Side-chain changes in a minibinder against a DinB-like protein

The target was a bacterial DinB-like domain-containing protein.

Target sequence: MQNPKPEVWLRGPIPEIPALLQPAAHALLQSCEEIERYLIDFPQDKLWTKVAGRASVGFHLQHITGVLDRMMSYARAESLSEEQFSYLSKEGQADEGRTVTQLVSAFQEKTQEALSLFKTLDEDTLREVRSVGRKKLPSTTLGLLFHAAEHSQRHVGQLLVTKSVLIPPKH

Starting binder sequence: QSFYSPLTDADYDEMMRLAGDDEALREALRRFLRDYEGGFFDDVSEALNNALAPVGDTPAANAIMDFVFRLVG

Predicted structure:
């Protein structure tokens, strides 16, 4: 039996990341640790299975990576690419070529890209207005990056319940 | 103020226009609106992808996804 370590937010500041982004960075890293732990030995053939009409484990993994990727583009004041729109429209579609390990690793890698971006941002940039989509829905650099982090935790919570229904613990 | 949504009635009307006379697609869009407005899904992309999955990869369904996702995605 392993002793639990504290959640990431109790492990102190991450070097070179602005104070305003520490909560977002901690949450993204917590999501990384949780999906890796929750999906140990998770069966490949249940990856796209829906429970109660809600999204599959595979959707949740794709979606948190996609949201983080898109929010980073918007935080840079960029439009989304055609590839990003294509990815968005395919989130949740069964893909026999994708493994659980690949989807977990994709989020971990995207999180490292996000942490690298965080290290380049200063407080004035974080307060700048940003917009989402052709509607120009208003946000800020900080708001977008926090949303990606918060949203990842929301979906990881749903993922845990979905996994638990599909693979109930033995008693 | 009332419920927040990134989509307006005009946006929904455009989605229905893109569906044309495709009754299965129109029913899927009604389900999308009900489920998204009712809070069954967290965001528009999750709700829309879930609603359109049963109707498949058709030009009209793809046009609706393209319209919505470029607008608010």
């Amino acid at each position: 039996m392993q002793n639990p370590k504290p959640e990431v937010w109790l492990r102190g500041p991450i070097p070179e990341i602005p104070a305003l982004l520490q909560p977002a960075a901690h949450a993204l890293l917590q999501s990384c640790e949780e999906i890796e732990r929750y999906l140990i030995d998770f069966p490949q053939d249940k990856l796209w299975t829906k429970v109660a009409g809600r999204a599959s484990v595979g959707f949740h993994l794709q979606h948190i990576t996609g949201v983080l990727d898109r929010m980073m583009s918007y935080a840079r004041a960029e439009s989304l690419s055609e590839e990003q729109f294509s990815y968005l429209s395919k989130e949740g579609q069964a893909d026999e070529g994708r493994t659980v390990t690949q989807l977990v690793s994709a989020f971990q890698e995207k999180t490292q890209e996000a942490l690298s971006l965080f290290k380049t941002l200063d407080e004035d940039t974080l307060r700048e207005v940003r917009s989402v989509g052709r509607k120009k829905l208003p946000s800020t650099t900080l708001g977008l990056l926090f949303h990606a982090a918060e949203h990842s935790q929301r979906h990881v919570g749903q993922l845990l319940v979905t996994k638990s229904v599909l693979i109930p613990p033995k008693h | 103020q009332s419920f927040y949504s990134p989509l307006t009635d005009a946006d929904y009307d455009e989605m229905m226009r893109l569906a044309g006379d495709d009754e299965a697609l129109r029913e899927a869009l009604r389900r999308f609106l009900r489920d998204y407005e009712g809070g069954f899904f967290d965001d528009v992309s999750e709700a829309l992808n879930n609603a359109l999955a049963p109707v498949g990869d058709t030009p009209a369904a793809n046009a609706i996804m393209d319209f919505v996702f470029r607008l608010v995605g």

All structures and changes in binding described here were predicted computationally, and none was checked by experiment.

Trial 1. R70I was made in the starting design, the first parent (the best design so far). In binder helix 4, Arg70 formed a salt bridge with target Glu82, lay against Phe85 and shared a backbone hydrogen bond with Arg134. The prediction was that R70I probably impaired binding severely, and it was dropped. The binder could not be placed reliably on the target. Short, uncharged isoleucine cannot pair with glutamate, which may explain the loss.

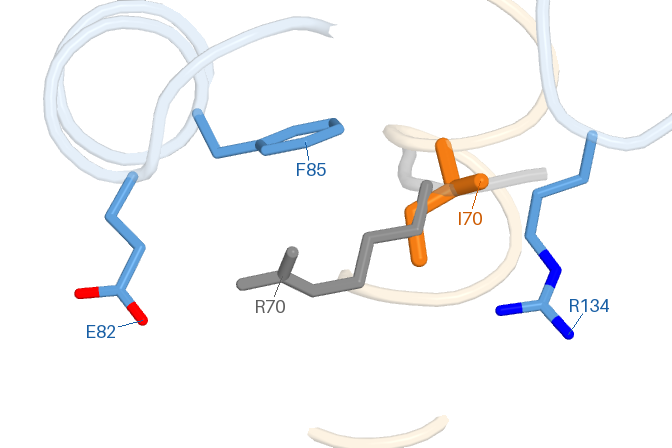
R70I, with the old side chain in gray, the new one in orange and target Glu82, Phe85 and Arg134 in blue. Only one of the repeated predictions is pictured each time, with dashes for its possible hydrogen bonds; a bond that most other predictions lack is treated as absent in the text.

Trial 2. L7S+F41T+F69Y+R70W changed binder Arg70 along with Phe69, which rested on target Leu88 and Ser89. In the binder's loops, Leu7 had no stable target partner and Phe41 grazed target Gly53 and Arg54. The mutations left the predicted hold far looser than the parent's and were discarded. No dependable bound structure emerged. Losing the salt bridge plausibly contributed, but the four effects could not be separated.

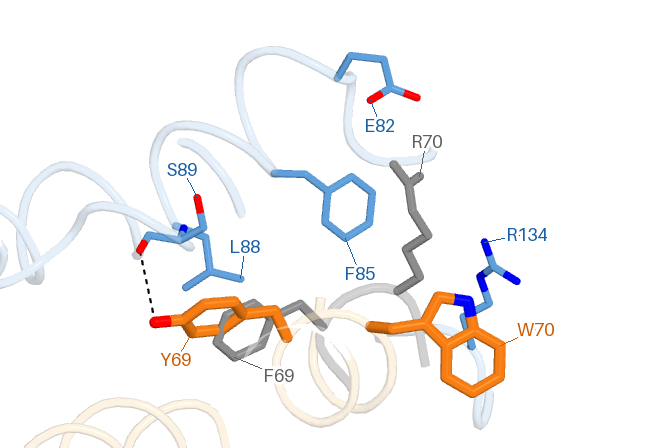
R70W and F69Y beside target Glu82, Phe85, Leu88, Ser89 and Arg134.

Trial 3. N49F replaced an asparagine in binder helix 3 that hydrogen-bonded to the backbone of target Leu88. For this variant, computed association was strongly disfavored relative to the parent, which was retained. Its position on the target was uncertain, so the reason can only be inferred: a rigid aromatic ring may have been too bulky for this site.

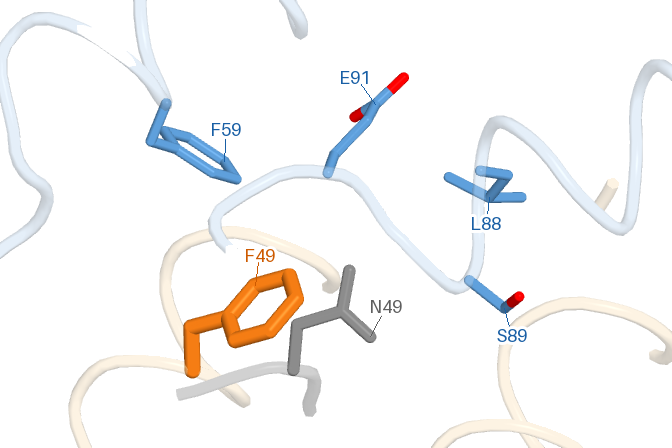
N49F with target Phe59, Leu88, Ser89 and Glu91.

Trial 4. G73V altered the binder's C-terminal glycine, which only brushed target Arg70, Tyr74, Leu80 and Leu88. Benchmarked against the parent, the variant ranked higher for predicted binding and became the new parent. Val73 packed against target Leu88, and its backbone hydrogen-bonded to Tyr74. A small hydrophobic side chain probably helped to anchor an otherwise flexible chain end.

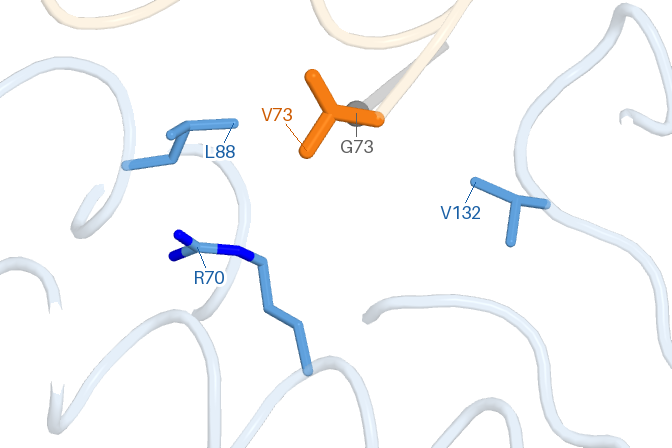
G73V among target Arg70, Leu88 and Val132.

Trial 5. N49F was made in the parent carrying G73V, where binder Asn49 hydrogen-bonded to the backbone of target Glu91. By the calculation, it probably weakened binding greatly, and it was not kept. Phe49 lay against target Gln93. Elsewhere, binder Phe40 exchanged target Arg54 for Arg154, and binder Asp42 gained hydrogen bonds to target His147 and His151. Accommodating the ring seemed to disturb other parts of the interface.

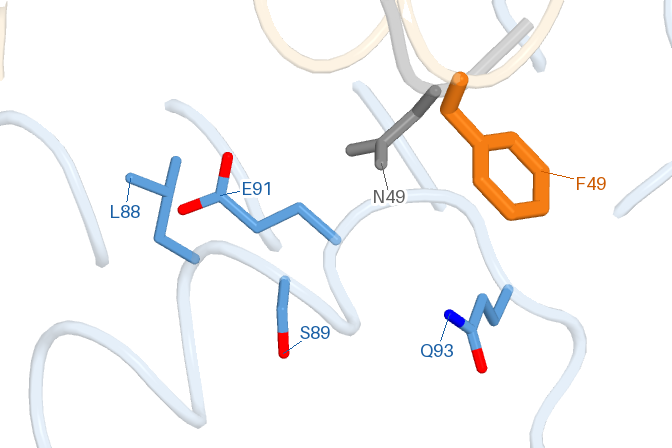
N49F near target Leu88, Ser89, Glu91 and Gln93.

Trial 6. L71E changed a leucine in binder helix 4 that made backbone-to-backbone hydrogen bonds with target Arg134 and Lys135 and leaned on Lys135. It left the modelled hold much looser, so the parent stood. No reliable bound arrangement was found. Although glutamate might seem suited to basic neighbors, lysine and arginine also have long nonpolar stems, and leucine probably served to cover that surface.

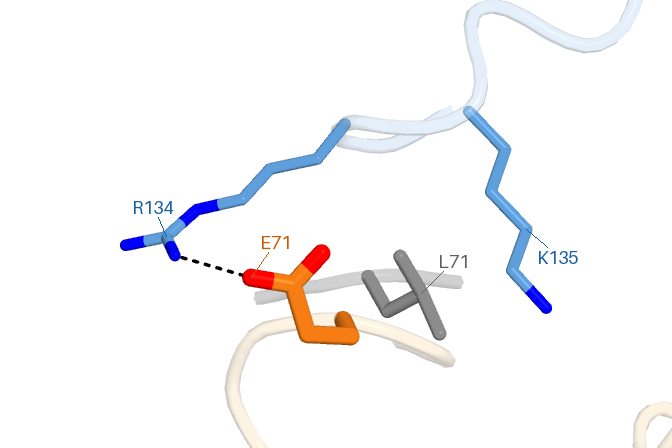
L71E next to target Arg134 and Lys135.

Trial 7. L25A shortened a side chain in binder helix 2 that had no lasting contact with the target. Predicted association was favored over the parent, and the mutation was carried forward. Ala25 likewise had no regular partner, while binder Glu46 lost its hydrogen bond and packing with target Ala55. The contacts did not explain the gain.

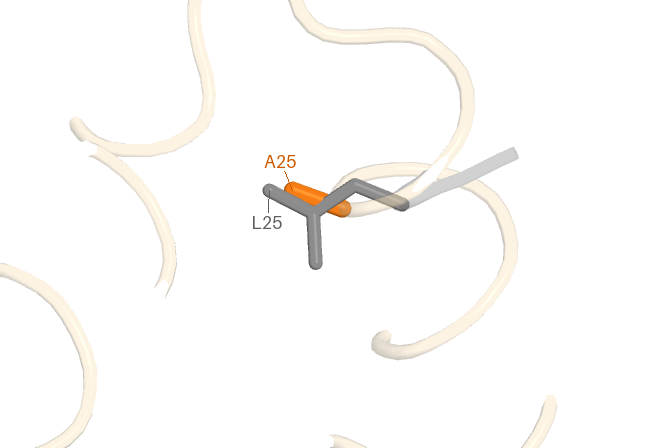
L25A, with no target residue near enough to be drawn.

Trial 8. S2N+T8I+L29V+M65K changed binder Ser2 (in a loop) and Leu29 (in helix 2), neither steadily touching the target. Binder Thr8 (in a loop) and Met65 (in helix 4) skimmed target Lys135 and Ser89, respectively. Compared with the parent, the variant ranked higher for computed binding, and all four mutations were kept. Lys65 packed against target Ser89 and hydrogen-bonded to its backbone, while binder Asn49 gained a hydrogen bond to the backbone of target Glu91. The other mutated residues added no contacts. Lysine's long reach and ability to donate hydrogen bonds may have helped, but M65K was never tested alone.

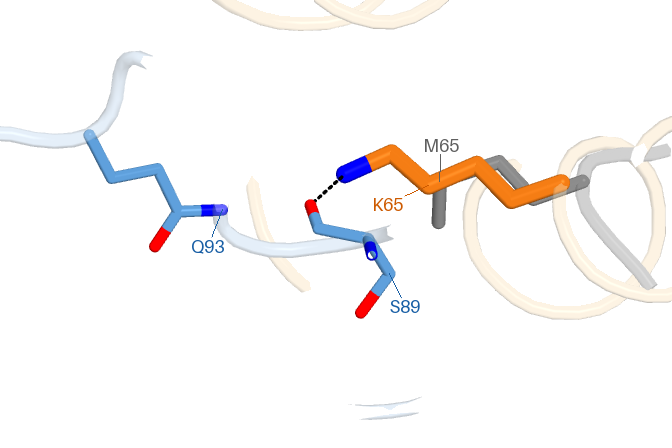
M65K alongside target Ser89 and Gln93.

Trial 9. S45M replaced a serine in binder helix 3 that made only glancing contact with target His63, Leu88 and Glu91. The mutation was predicted to impair binding sharply and was set aside. Met45 pressed against target His63 and Leu88, while binder Asn49 lost its bond to target Glu91. The longer side chain may have crowded the interface, so added contact need not be a benefit.

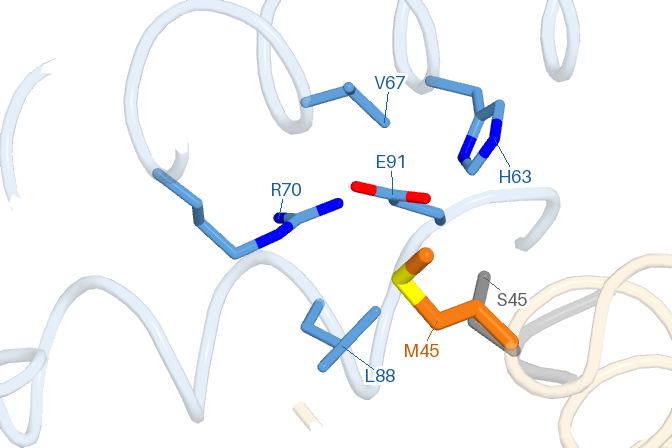
S45M amid target His63, Val67, Arg70, Leu88 and Glu91.

Trial 10. S45E put a negative charge at the same lightly contacting serine. It left the expected hold looser than that of the parent, which stayed in place. Glu45 met target His63 and Leu88 and formed a salt bridge with the target's Arg70. However, binder Asn49 lost its bond to target Glu91, and binder Phe69 came away from target Ser89. The charge pair may have partly offset the crowding, making the penalty smaller than with methionine.

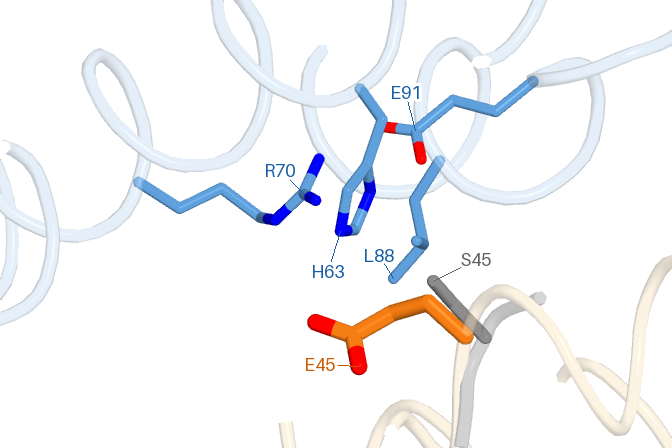
S45E with target His63, Arg70, Leu88 and Glu91.

Trial 11. F40V+R70S changed binder Arg70, the partner of target Glu82, and binder Phe40, a loop residue that covered target Gly53 and Arg54 and hydrogen-bonded to Arg54 through its own backbone. Modelled association was disfavored relative to the parent, and neither mutation was kept. Val40 scarcely reached target Arg54. Ser70 retained the contacts with target Phe85 and Arg134 and added a hydrogen bond to Arg134, but lacked the salt bridge. Either mutation could have been responsible, and new contacts from binder Phe41 and Glu46 to target Arg54 perhaps cushioned the loss.

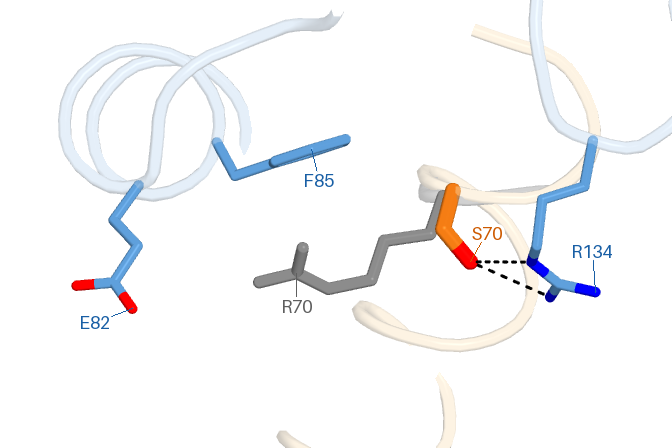
R70S beside target Glu82, Phe85 and Arg134.

Trial 12. P6I+F41I+S45R+N50L changed the lightly contacting binder residues Phe41 and Ser45, together with Pro6 and Asn50. Pro6, in a loop, rested on target Leu137 and hydrogen-bonded through its backbone to Lys135. Asn50, in binder helix 3, hydrogen-bonded to target Lys50. Against the parent, the variant ranked far lower for predicted binding and was rejected. Its placement was too uncertain to assign contacts. Crowding by Arg45 would fit the earlier results there, though the other mutations may also have mattered.

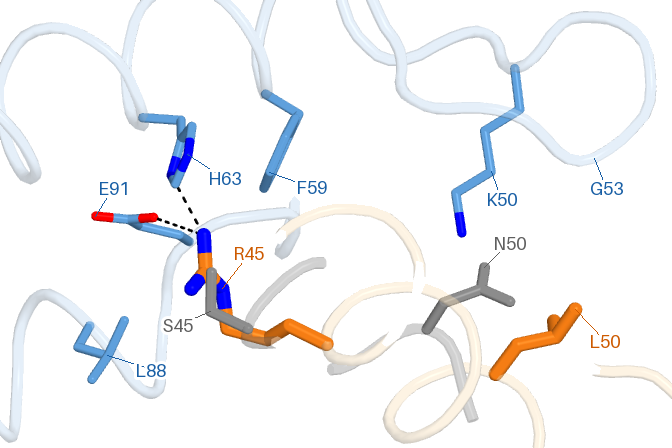
S45R and N50L with target Lys50, Gly53, Phe59, His63, Leu88 and Glu91.

Trial 13. R70W alone replaced the binder arginine that engaged target Glu82, Phe85 and Arg134. According to the prediction, it probably reduced binding greatly, and the parent was unchanged. Trp70 lay against target Phe85 and Arg134 and kept the backbone hydrogen bond, while binder Glu46 gained a salt bridge with target Arg54. Aromatic packing apparently could not substitute for the charge pair with Glu82.

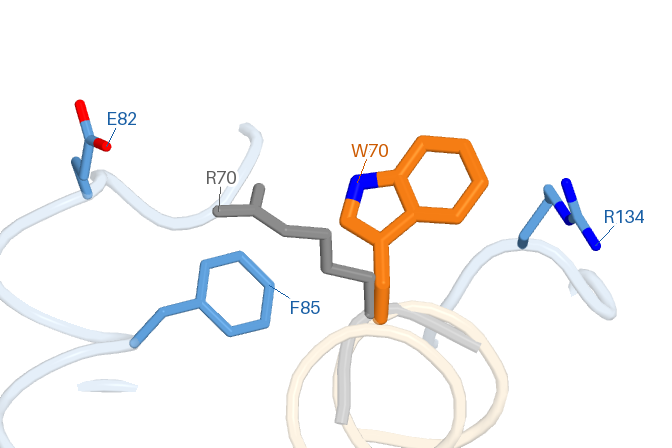
R70W near target Glu82, Phe85 and Arg134.

Trial 14. F69Q+R70E changed the same arginine and binder Phe69, which in this parent sat against target Phe85, Leu88 and Ser89. The pair left the computed hold far looser than the parent's and was not adopted. No trustworthy complex was obtained. Glutamate would be expected to repel target Glu82, and glutamine to suit the largely hydrophobic patch poorly, but their shares of the loss were unknown.

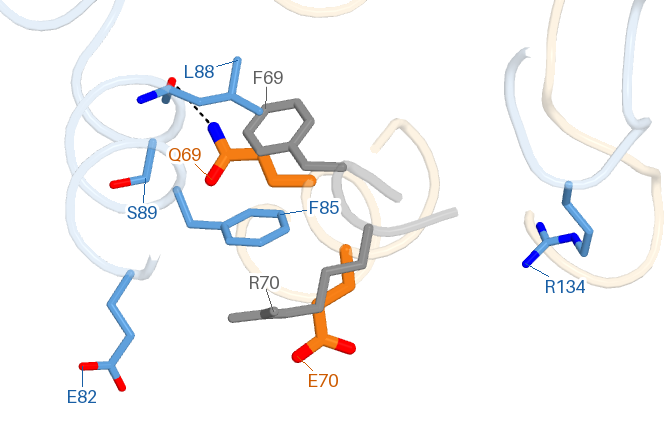
R70E and F69Q with target Glu82, Phe85, Leu88, Ser89 and Arg134.

Trial 15. E46I+V72G altered Glu46 in binder helix 3, which touched target Phe59, and Val72 in binder helix 4, which nestled against target Lys135 and Leu137. Predicted association was heavily disfavored relative to the parent, so both mutations were dropped. Ile46 contacted target Phe59 and His63, but Gly72 only skimmed the target, and binder Val73 lost its contacts with target Tyr74 and Leu88. Glycine may have loosened the binder's C-terminal end, although a cost from E46I could not be excluded.

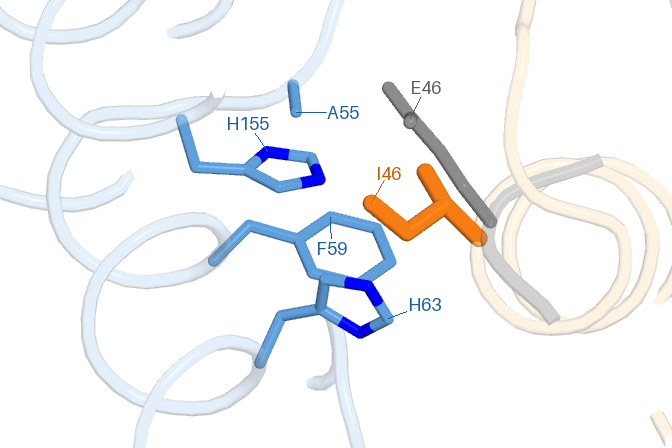
E46I among target Ala55, Phe59, His63 and His155.

Trial 16. F41H+D43A+F69H+L71H included binder Asp43, a loop residue hydrogen-bonded to target His63 and His151. Binder Phe41 lay near target Arg54, binder Phe69 on the patch around target Leu88, and binder Leu71 against target Arg134 and Lys135. Benchmarked against the parent, the variant ranked much lower for modelled binding and was discarded. The binder shifted on the target, and His41 and Ala43 had no stable partners. His69 no longer reached target Phe85, and His71 kept only a backbone hydrogen bond to target Arg134. Losses of both polar and nonpolar contacts probably contributed.

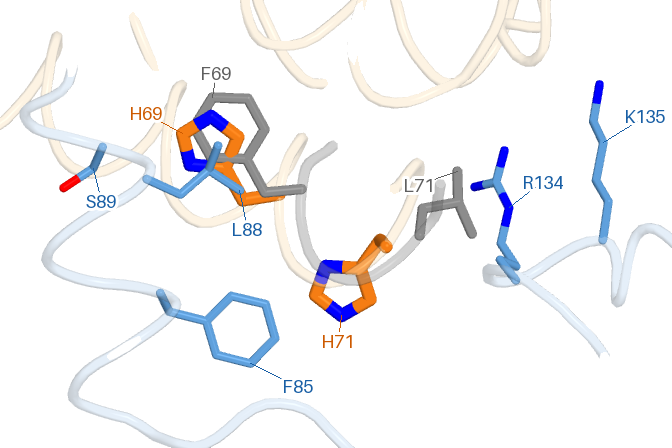
F69H and L71H beside target Phe85, Leu88, Ser89, Arg134 and Lys135.

Trial 17. F41I+N49L replaced binder Phe41, which grazed target Gly53 and Arg54, and binder Asn49, which hydrogen-bonded to the backbones of target Leu88 and Glu91. The pair probably improved binding, by the prediction, and was kept. Ile41 packed against target Arg54 and Leu49 against target Ser89. Binder Asp42 and Glu46 gained salt bridges with target Arg54, although binder Lys65 lost its hydrogen bond to target Ser89. Aliphatic side chains may have fitted these sites more easily than aromatic rings, but neither mutation was tested alone.

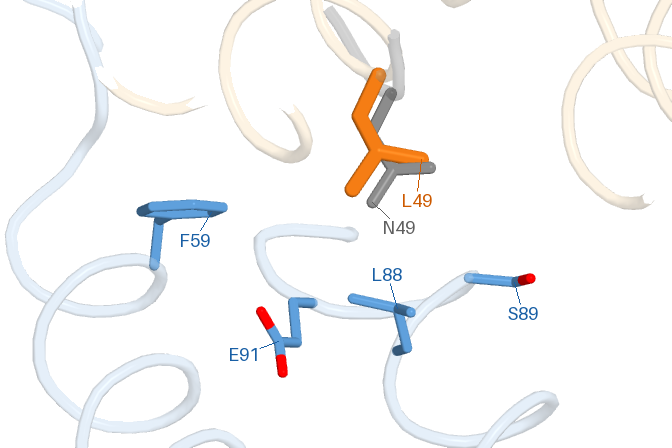
N49L with target Phe59, Leu88, Ser89 and Glu91.

The best design overall carried S2N+T8I+L25A+L29V+F41I+N49L+M65K+G73V. It ranked far above the start for predicted binding, and its interface was modelled with confidence.

Final binder sequence: QNFYSPLIDADYDEMMRLAGDDEAAREAVRRFLRDYEGGFIDDVSEALLNALAPVGDTPAANAIKDFVFRLVV

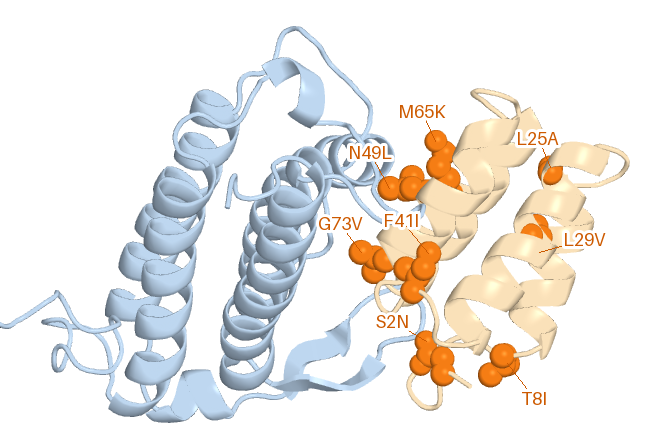
The whole final complex, with the target in pale blue, the binder in pale orange and side chains that differ from the start as orange spheres.

For this target, the predictions favored a helix 4 with arginine at binder position 70, paired with target Glu82. Every variant that replaced it ranked lower. Around it they favored hydrophobic binder residues: Phe69 on target Phe85 and Leu88, Leu71 along target Arg134 and Lys135, Val72 against target Leu137, and Val73 against target Leu88. The evidence for positions 69 and 72 came only from combined mutations.

In helix 3 and the preceding loop, the favored binder placed the acidic Asp42 and Glu46 against target Arg54 and kept the polar Asp43 and Asn50 as hydrogen-bond partners. It also retained Phe40 and had aliphatic side chains at positions 41 and 49, though none of these preferences was isolated. The predictions argued against replacing the small serine at binder position 45 with a long side chain, and against phenylalanine at 49 or glutamate at 71.